The target was a YjbQ family protein from Euryarchaeota.

Target sequence: MEIFTVSTGRREAKDITPSIKEAVKKLAGGRSGVAFVFTFHTTTALVVNEAESGLMDDLIDAYFSIIPKLNYKHNRIDNNAEAHIMSSAVGNSVALPVEEGELKLGTWQSILLLEFDGPRTRKVGVKFIAE

Starting binder sequence: SDADEDERMIRRLRRIIAMLRRQLAESAGSGDDDEARADRMMTMQIINRLEAMIAFLEAEMRQ

Predicted starting complex, target first:
């Protein structure tokens, strides 16, 4: 398993595809299988989408626009209940095929870390399962 | 063809899932500590993601 850090700004989507590709090359050693990518945090999420800067901003804005505006009890202590809920709703992991040591992505697919709180230093894990 | 590639991928994913399920069954006799529980939970999450990939590929093949 490989773990790396990502420096995030407040409410930011980051393309972490290069770091995932590097980790997969290291872990797979030319083998085929599956890469499992996951976050260690409860205010971030992972998606596979296009790494176009406008869409990356739109993803963050859209998620914040659809979450219910309630008097969340968690906001009594941390004022970030919305970030926790969006993290849970979007999901904190993705799985992707690996072919002969290389992460297999479609032409428009990137792996994005969605920061719903921040700014923070975040950890991302990569696990390789050989076939 | 694309359908042949999808079928091969589904077979590969099913083999990986079968291996992970065997690991999960073997760990059921292990200790009940927090590390063992976390490992079993992660294995279940991986299986769930792989099953979702299979469902997606099967739906693609029906189009």
């Amino acid at each position: 398993m490989e773990i790396f850090t990502v420096s995030t700004g407040r409410r930011e989507a980051k393309d972490i595809t290069p770091s995932i590709k590097e980790a997969v090359k290291k872990l797979a050693g030319g083998r085929s299988g599956v890469a499992f990518v996951f976050t260690f945090h409860t205010t971030t999420a992972l998606v596979v989408n296009e790494a176009e800067s406008g869409l990356m901003d739109d993803l963050i804005d859209a998620y914040f626009s659809i979450i219910p505006k309630l008097n969340y009890k968690h906001n009594r202590i941390d004022n970030n209940a919305e970030a926790h809920i969006m993290s849970s709703a979007v999901g904190n992991s993705v799985a992707l095929p690996v072919e002969e040591g290389e992460l297999k992505l479609g032409t428009w697919q990137s792996i994005l870390l969605l920061e719903f709180d921040g700014p923070r230093t975040r950890k991302v894990g990569v696990k390789f399962i050989a076939e | 063809s694309d359908a042949d590639e999808d079928e091969r991928m589904i077979r590969r994913l099913r083999r990986i899932i079968a291996m992970l399920r065997r690991q999960l069954a073997e760990s059921a006799g292990s200790g009940d500590d927090d590390e063992a529980r976390a490992d079993r939970m992660m294995t279940m999450q991986i299986i769930n993601r792989l099953e979702a990939m299979i469902a997606f590929l099967e739906a693609e093949m029906r189009q």

All structures and effects described here came from computation, and none was measured experimentally.

## Variant 1

M42E replaced a methionine in binder helix 2 that lay against target Phe38. The change was predicted to destabilize the complex severely, and the starting design remained the incumbent. No reliable binding mode emerged, probably because a carboxylate is costly to bury against an aromatic ring.

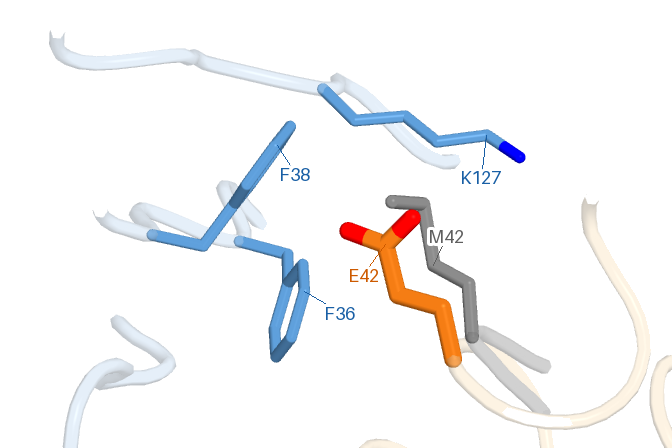
M42E overlaid on the incumbent's pose near Phe36, Phe38 and Lys127, with the old side chain gray, the new one orange and target residues blue. In every panel, a dashed line is a polar contact in that particular model; the text counts only contacts that most of the models share.

## Variant 2

In M9N+A25E+N48S+M53L, binder Met9 (helix 1) had touched target Pro97, and Met53 (helix 2) target Ala95 and Pro97; Ala25 and Asn48 had no lasting contacts. The variant was predicted to bind far worse and could not be placed with confidence. Shortening both methionines may have uncovered the proline's nonpolar surface.

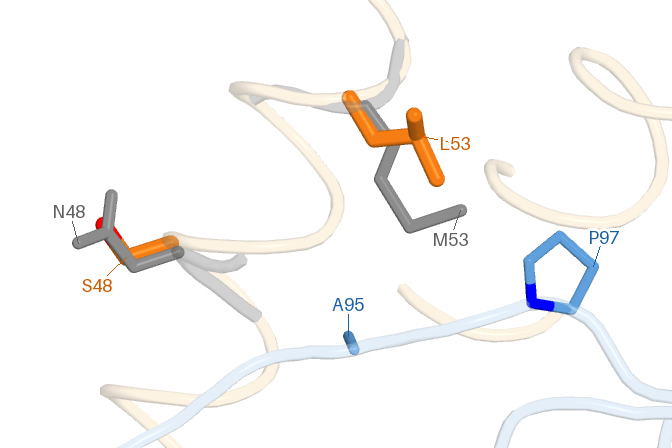
M53L and N48S overlaid on the incumbent's pose near target Ala95 and Pro97.

## Variant 3

R12H+I16K+R49N+L50I altered both helices. Binder Arg12 had formed salt bridges with target Glu99 and Glu131, and Ile16 had touched Glu131. Binder Arg49 had hydrogen-bonded to target Ser93, while Leu50 rested on target Val34. The set was expected to hurt greatly, and its pose was uncertain. Disturbing so many contacts together left no single identifiable cause.

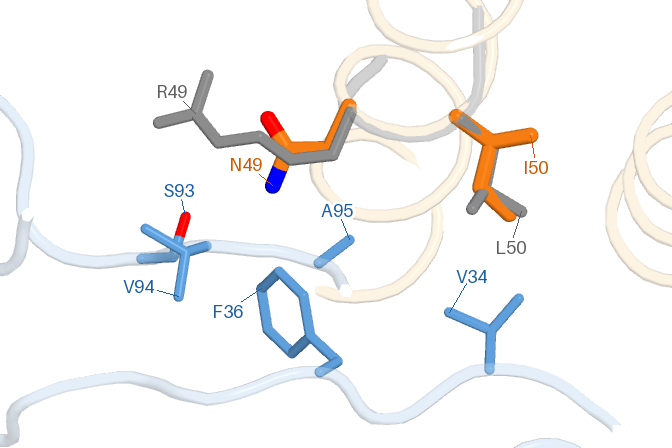
R49N and L50I overlaid on the incumbent's pose near target Val34, Ser93 and Ala95.

## Variant 4

R12Q+I16L+L20Y+L50H again replaced the binder residues facing target Glu99, Glu131 and Val34, along with Leu20, which grazed target Ile129. Much worse binding was predicted, with no dependable pose. A polar histidine may have suited the valine poorly, although any of the changes could have contributed.

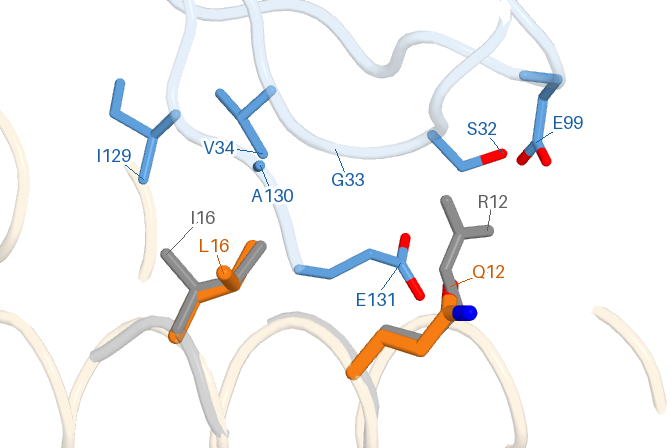
R12Q and I16L overlaid on the incumbent's pose near target Glu99 and Glu131.

## Variant 5

R12M+M19R+L50T removed binder Arg12's salt bridges and Leu50's contact with target Val34, and replaced Met19, which brushed target Ile129 and Ala130. The variant was predicted to bind better and became the incumbent.

Binder Met12 lay against target Ser32, Gly33 and Glu131, Arg19 hydrogen-bonded to the backbone of target Ala130, and Thr50 only skimmed target Val34 and Ala95. Binder Arg15 now paired with Glu131, and Ile16 reached Gly33. Closer packing of helix 1, with another arginine serving Glu131, may explain the gain, but no change was isolated.

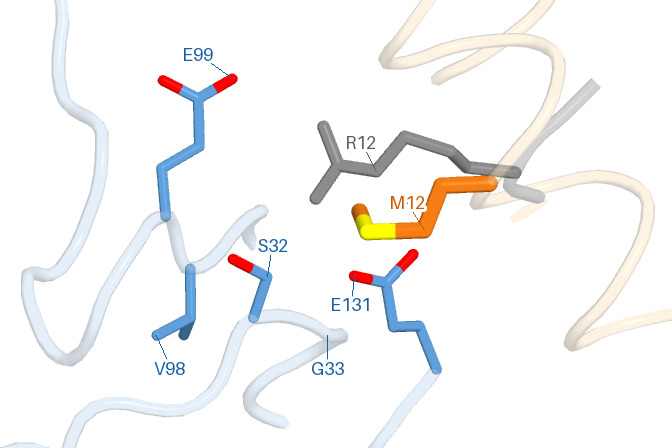
R12M beside target Ser32, Gly33, Glu99 and Glu131.

## Variant 6

E7R+M9Y+R49S+M53L changed the noncontacting binder Glu7 and three interface residues: Met9 on target Pro97 and Glu99, Arg49 bonded to target Ser93, and Met53 on target Ala95, Leu96 and Pro97. The combination was predicted to destabilize the complex strongly.

Binder Tyr9 gained hydrogen bonds to the target backbone at Gly33 and Val98. Ser49 touched target Phe36 and Ala95 but not Ser93, and Leu53 lost Ala95. The helix 2 losses may have outweighed the new bonds.

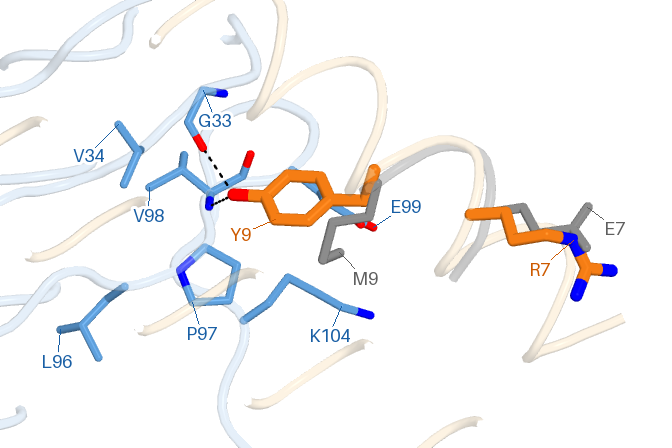
M9Y and E7R, with target Gly33, Pro97, Val98 and Glu99.

## Variant 7

Before I16V+R19Q+L20F+R49L, binder Ile16 had covered target Gly33, Val34 and Glu131, and Leu20 had grazed target Ile129. Binder Arg19 and Arg49 had hydrogen-bonded to target Ala130 and Ser93, respectively. These changes were expected to hurt badly, and no trustworthy pose was found. Trimming Ile16 while removing both arginines plausibly loosened both helices.

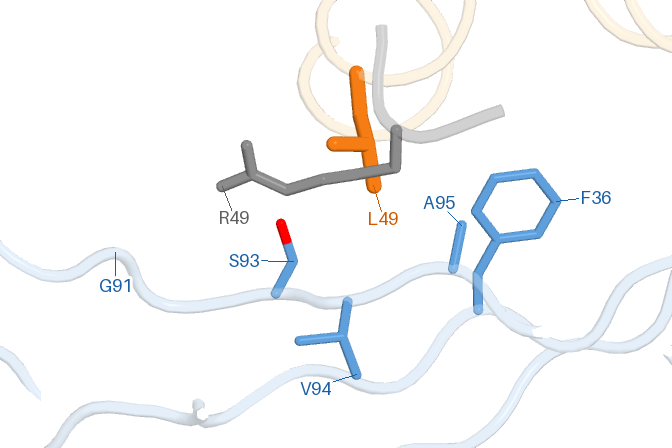
R49L beside target Phe36, Ser93 and Ala95.

## Variant 8

R15Q+L20Y+I46N+R49D replaced binder Arg15, paired with target Glu131; Leu20, near target Ile129; Ile46, seated on target Phe36 and Ile129; and Arg49, bonded to target Ser93. The variant was predicted to bind far worse, its placement unresolved. Putting asparagine and aspartate against a largely nonpolar strand surface was one likely cost.

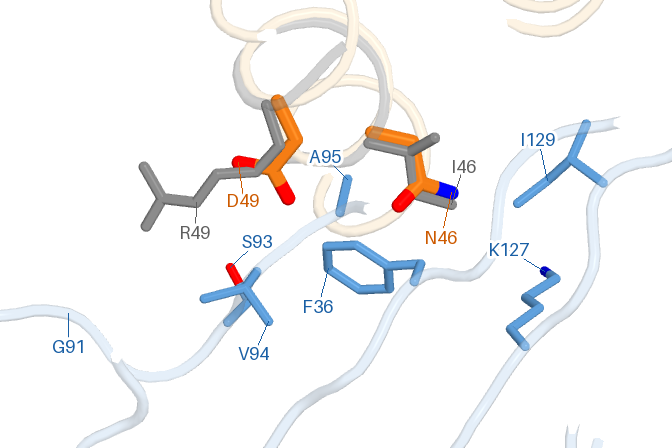
R49D and I46N overlaid on the incumbent's pose near target Phe36, Ser93 and Ile129.

## Variant 9

L13S shortened a residue in binder helix 1 that made only slight contact with target Val34. It was predicted to stabilize the complex and was carried forward.

Ser13 still only grazed Val34, but binder Glu5 and Met9 reached target Lys104, and binder Arg49 settled against target Phe36. The smaller side chain may have let the helices shift; its own contacts did not explain the gain.

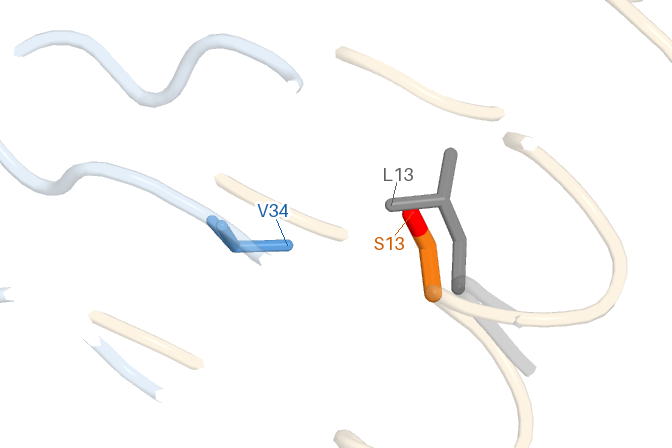
L13S beside target Val34.

## Variant 10

In M9F+M12R+Q45H+R49K, binder Met9 had touched target Pro97 and Lys104, and Met12 target Ser32, Gly33 and Glu131. Binder Gln45 and Arg49 had shared target Phe36, with Arg49 extending along target Ser93 to Ala95. A large destabilization was predicted, without a credible pose. Restoring Arg12 may have undone the methionine's packing, though it was not tested alone.

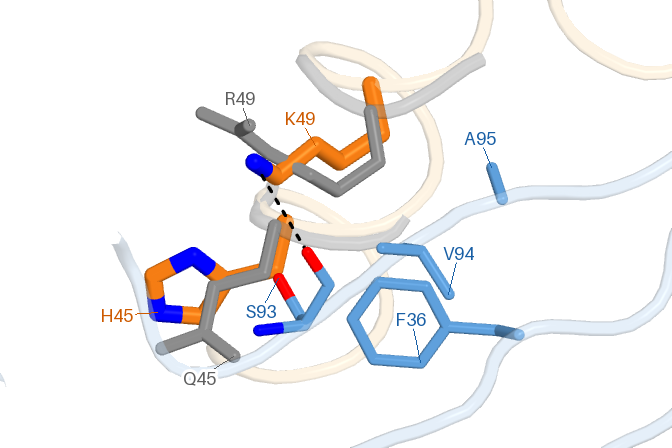
R49K and Q45H beside target Phe36, Ser93 and Ala95.

## Variant 11

E5Q+M9W+L24I+R49A replaced binder Glu5, which paired with target Lys104 but lay near the like-charged target Glu99. It also changed Met9 on target Pro97 and Lys104, the noncontacting Leu24, and Arg49 on target Phe36 and Ser93 to Ala95. The set was expected to help, and this variant became the incumbent.

Binder Gln5 just brushed Glu99, Trp9 covered Pro97 and Lys104, and Ala49 kept only Phe36; Ile24 stayed clear of the target. Reduced repulsion and a broad indole ring may both have contributed. Arg49 was evidently dispensable in this background.

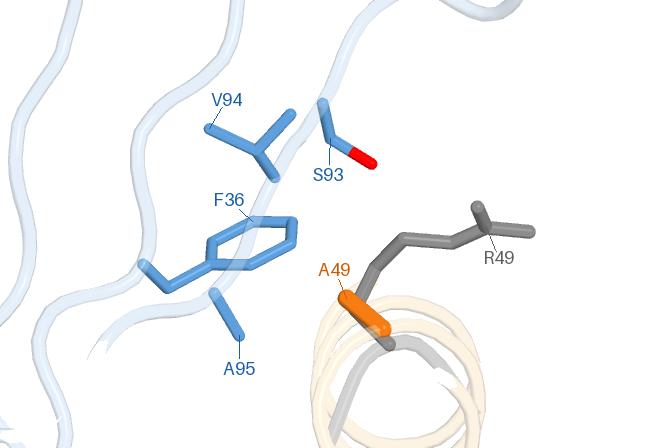
R49A beside target Phe36, Ser93 and Ala95.

## Variant 12

I16Y enlarged a binder residue nestled among target Gly33, Val34, Ile129, Ala130 and Glu131. This change alone was predicted to make binding much worse and left no convincing pose. The tyrosine ring was probably too large for a site enclosed so closely.

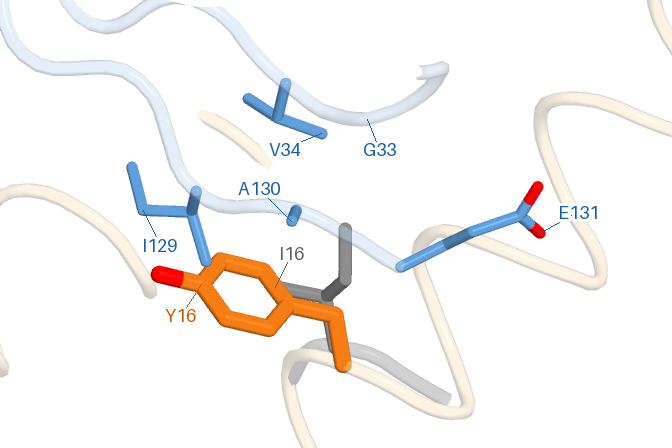
I16Y overlaid on the incumbent's pose near target Gly33, Val34, Ile129 and Glu131.

## Variant 13

In D6Y+M42F+A52R+F56N, binder Met42 had rested on target Phe36 and Phe38, and Phe56 had grazed target Gln109; Asp6 and Ala52 had no regular partners. Better binding was predicted, and all the changes were kept.

Binder Phe42 met both phenylalanines and target Lys127, Arg52 hydrogen-bonded to target Ser93, including its backbone, and Thr50 closed onto target Val34. Tyr6 and Asn56 made no lasting contact. Aromatic packing and renewed bonding to Ser93 were plausible but inseparable causes.

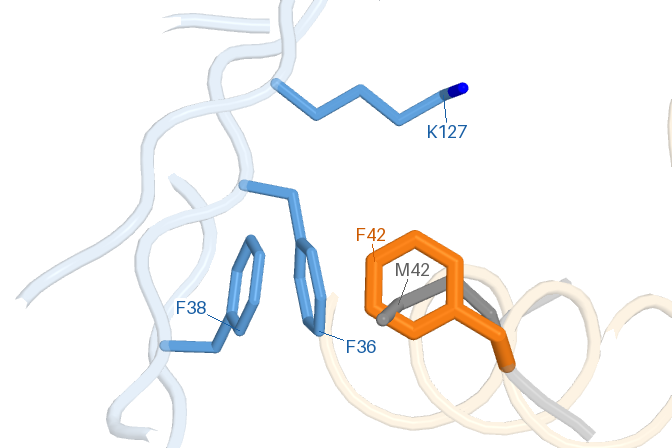
M42F beside target Phe36, Phe38 and Lys127.

## Variant 14

R8W+M12W+S13K+R19I altered binder helix 1. Arg8 had paired with target Glu99, Met12 had covered target Ser32, Gly33 and Glu131, Ser13 had skimmed target Val34, and Arg19 had bonded to target Ala130. The changes were expected to hurt substantially, and the binder could not be reliably positioned. Added bulk at positions 12 and 13 may have held the helix off the target.

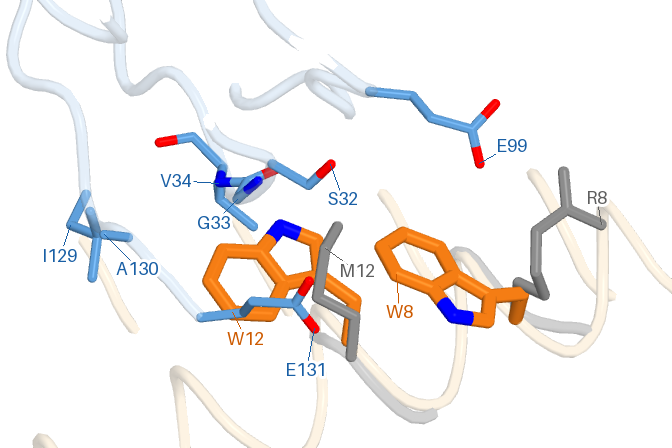
M12W and R8W overlaid on the incumbent's pose near target Gly33, Glu99 and Glu131.

## Variant 15

R8F+I46T+A49M+L57D replaced binder Arg8, paired with target Glu99; Ile46, on target Phe36, Lys127 and Ile129; Ala49, also on Phe36; and Leu57, just touching target Pro97. The complex was predicted to be far less stable, with no well-defined pose. A smaller, polar residue at 46 and a longer one at 49 may have spoiled the fit around Phe36.

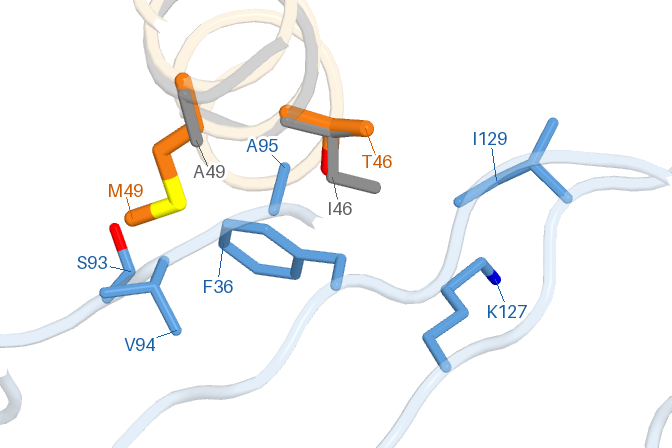
A49M and I46T overlaid on the incumbent's pose near target Phe36, Lys127 and Ile129.

## Variant 16

R8E reversed the charge of the binder residue paired with target Glu99. It was predicted to leave binding essentially unchanged, and the incumbent was retained. Glu8 sat near the like-charged Glu99, whose hydrogen bond passed from binder Trp9 to Gln5. The salt bridge apparently contributed little, perhaps because water screened it.

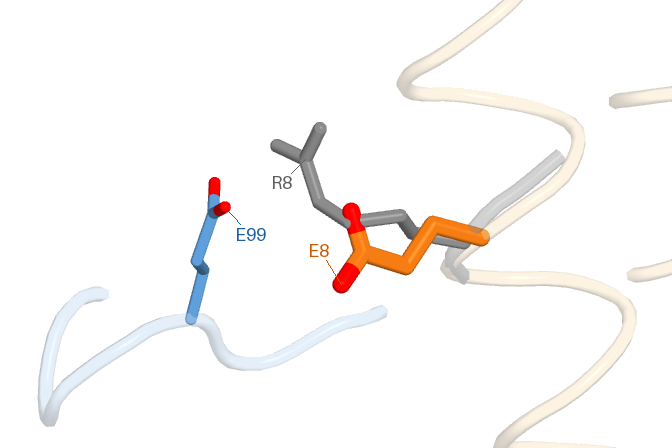
R8E beside target Glu99.

## Final design and target preferences

Variant 13 was the best overall, combining the changes of variants 5, 9, 11 and 13. It was predicted to bind far better than the starting design, with a confidently modelled interface.

Final binder sequence: SDADQYERWIRMSRRIIARLRRQIAESAGSGDDDEARADRMFTMQIINATERMIANLEAEMRQ

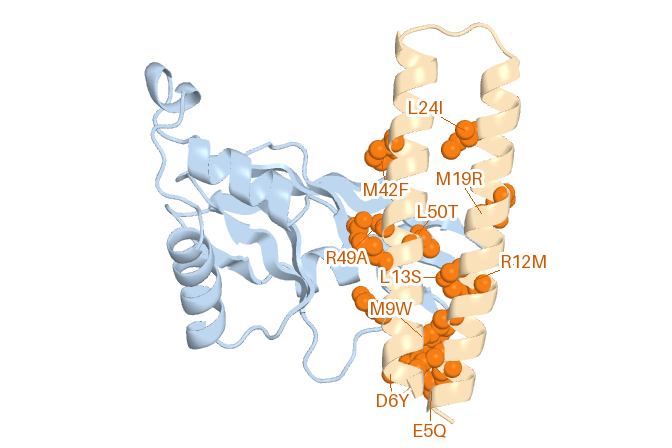
The final complex, with the target pale blue, the binder pale orange and side chains differing from the start as orange spheres.

On binder helix 2, the predictions favored nonpolar cover for the target's strands: Phe42 on target Phe36 and Phe38, Ile46 on Phe36 and Ile129, and Met53 on Ala95 to Pro97. Small residues fitted at binder positions 49 and 50, with Arg52 supplying hydrogen bonds to target Ser93.

On helix 1, they favored Trp9 over target Pro97 and Lys104, Met12 against target Ser32 and Gly33, a small residue at 13, and the compact Ile16 between target Val34 and Ile129. Binder Arg15 and Arg19 served target Glu131 and the Ala130 backbone, whereas the charge at binder position 8 mattered little.

Most of these preferences were inferred from grouped changes. The clearest predicted liabilities, each tested alone, were a negative charge at binder position 42, a bulky tyrosine at 16, and leucine rather than serine at 13. The predictions also suggested, less directly, avoiding polar residues at position 46.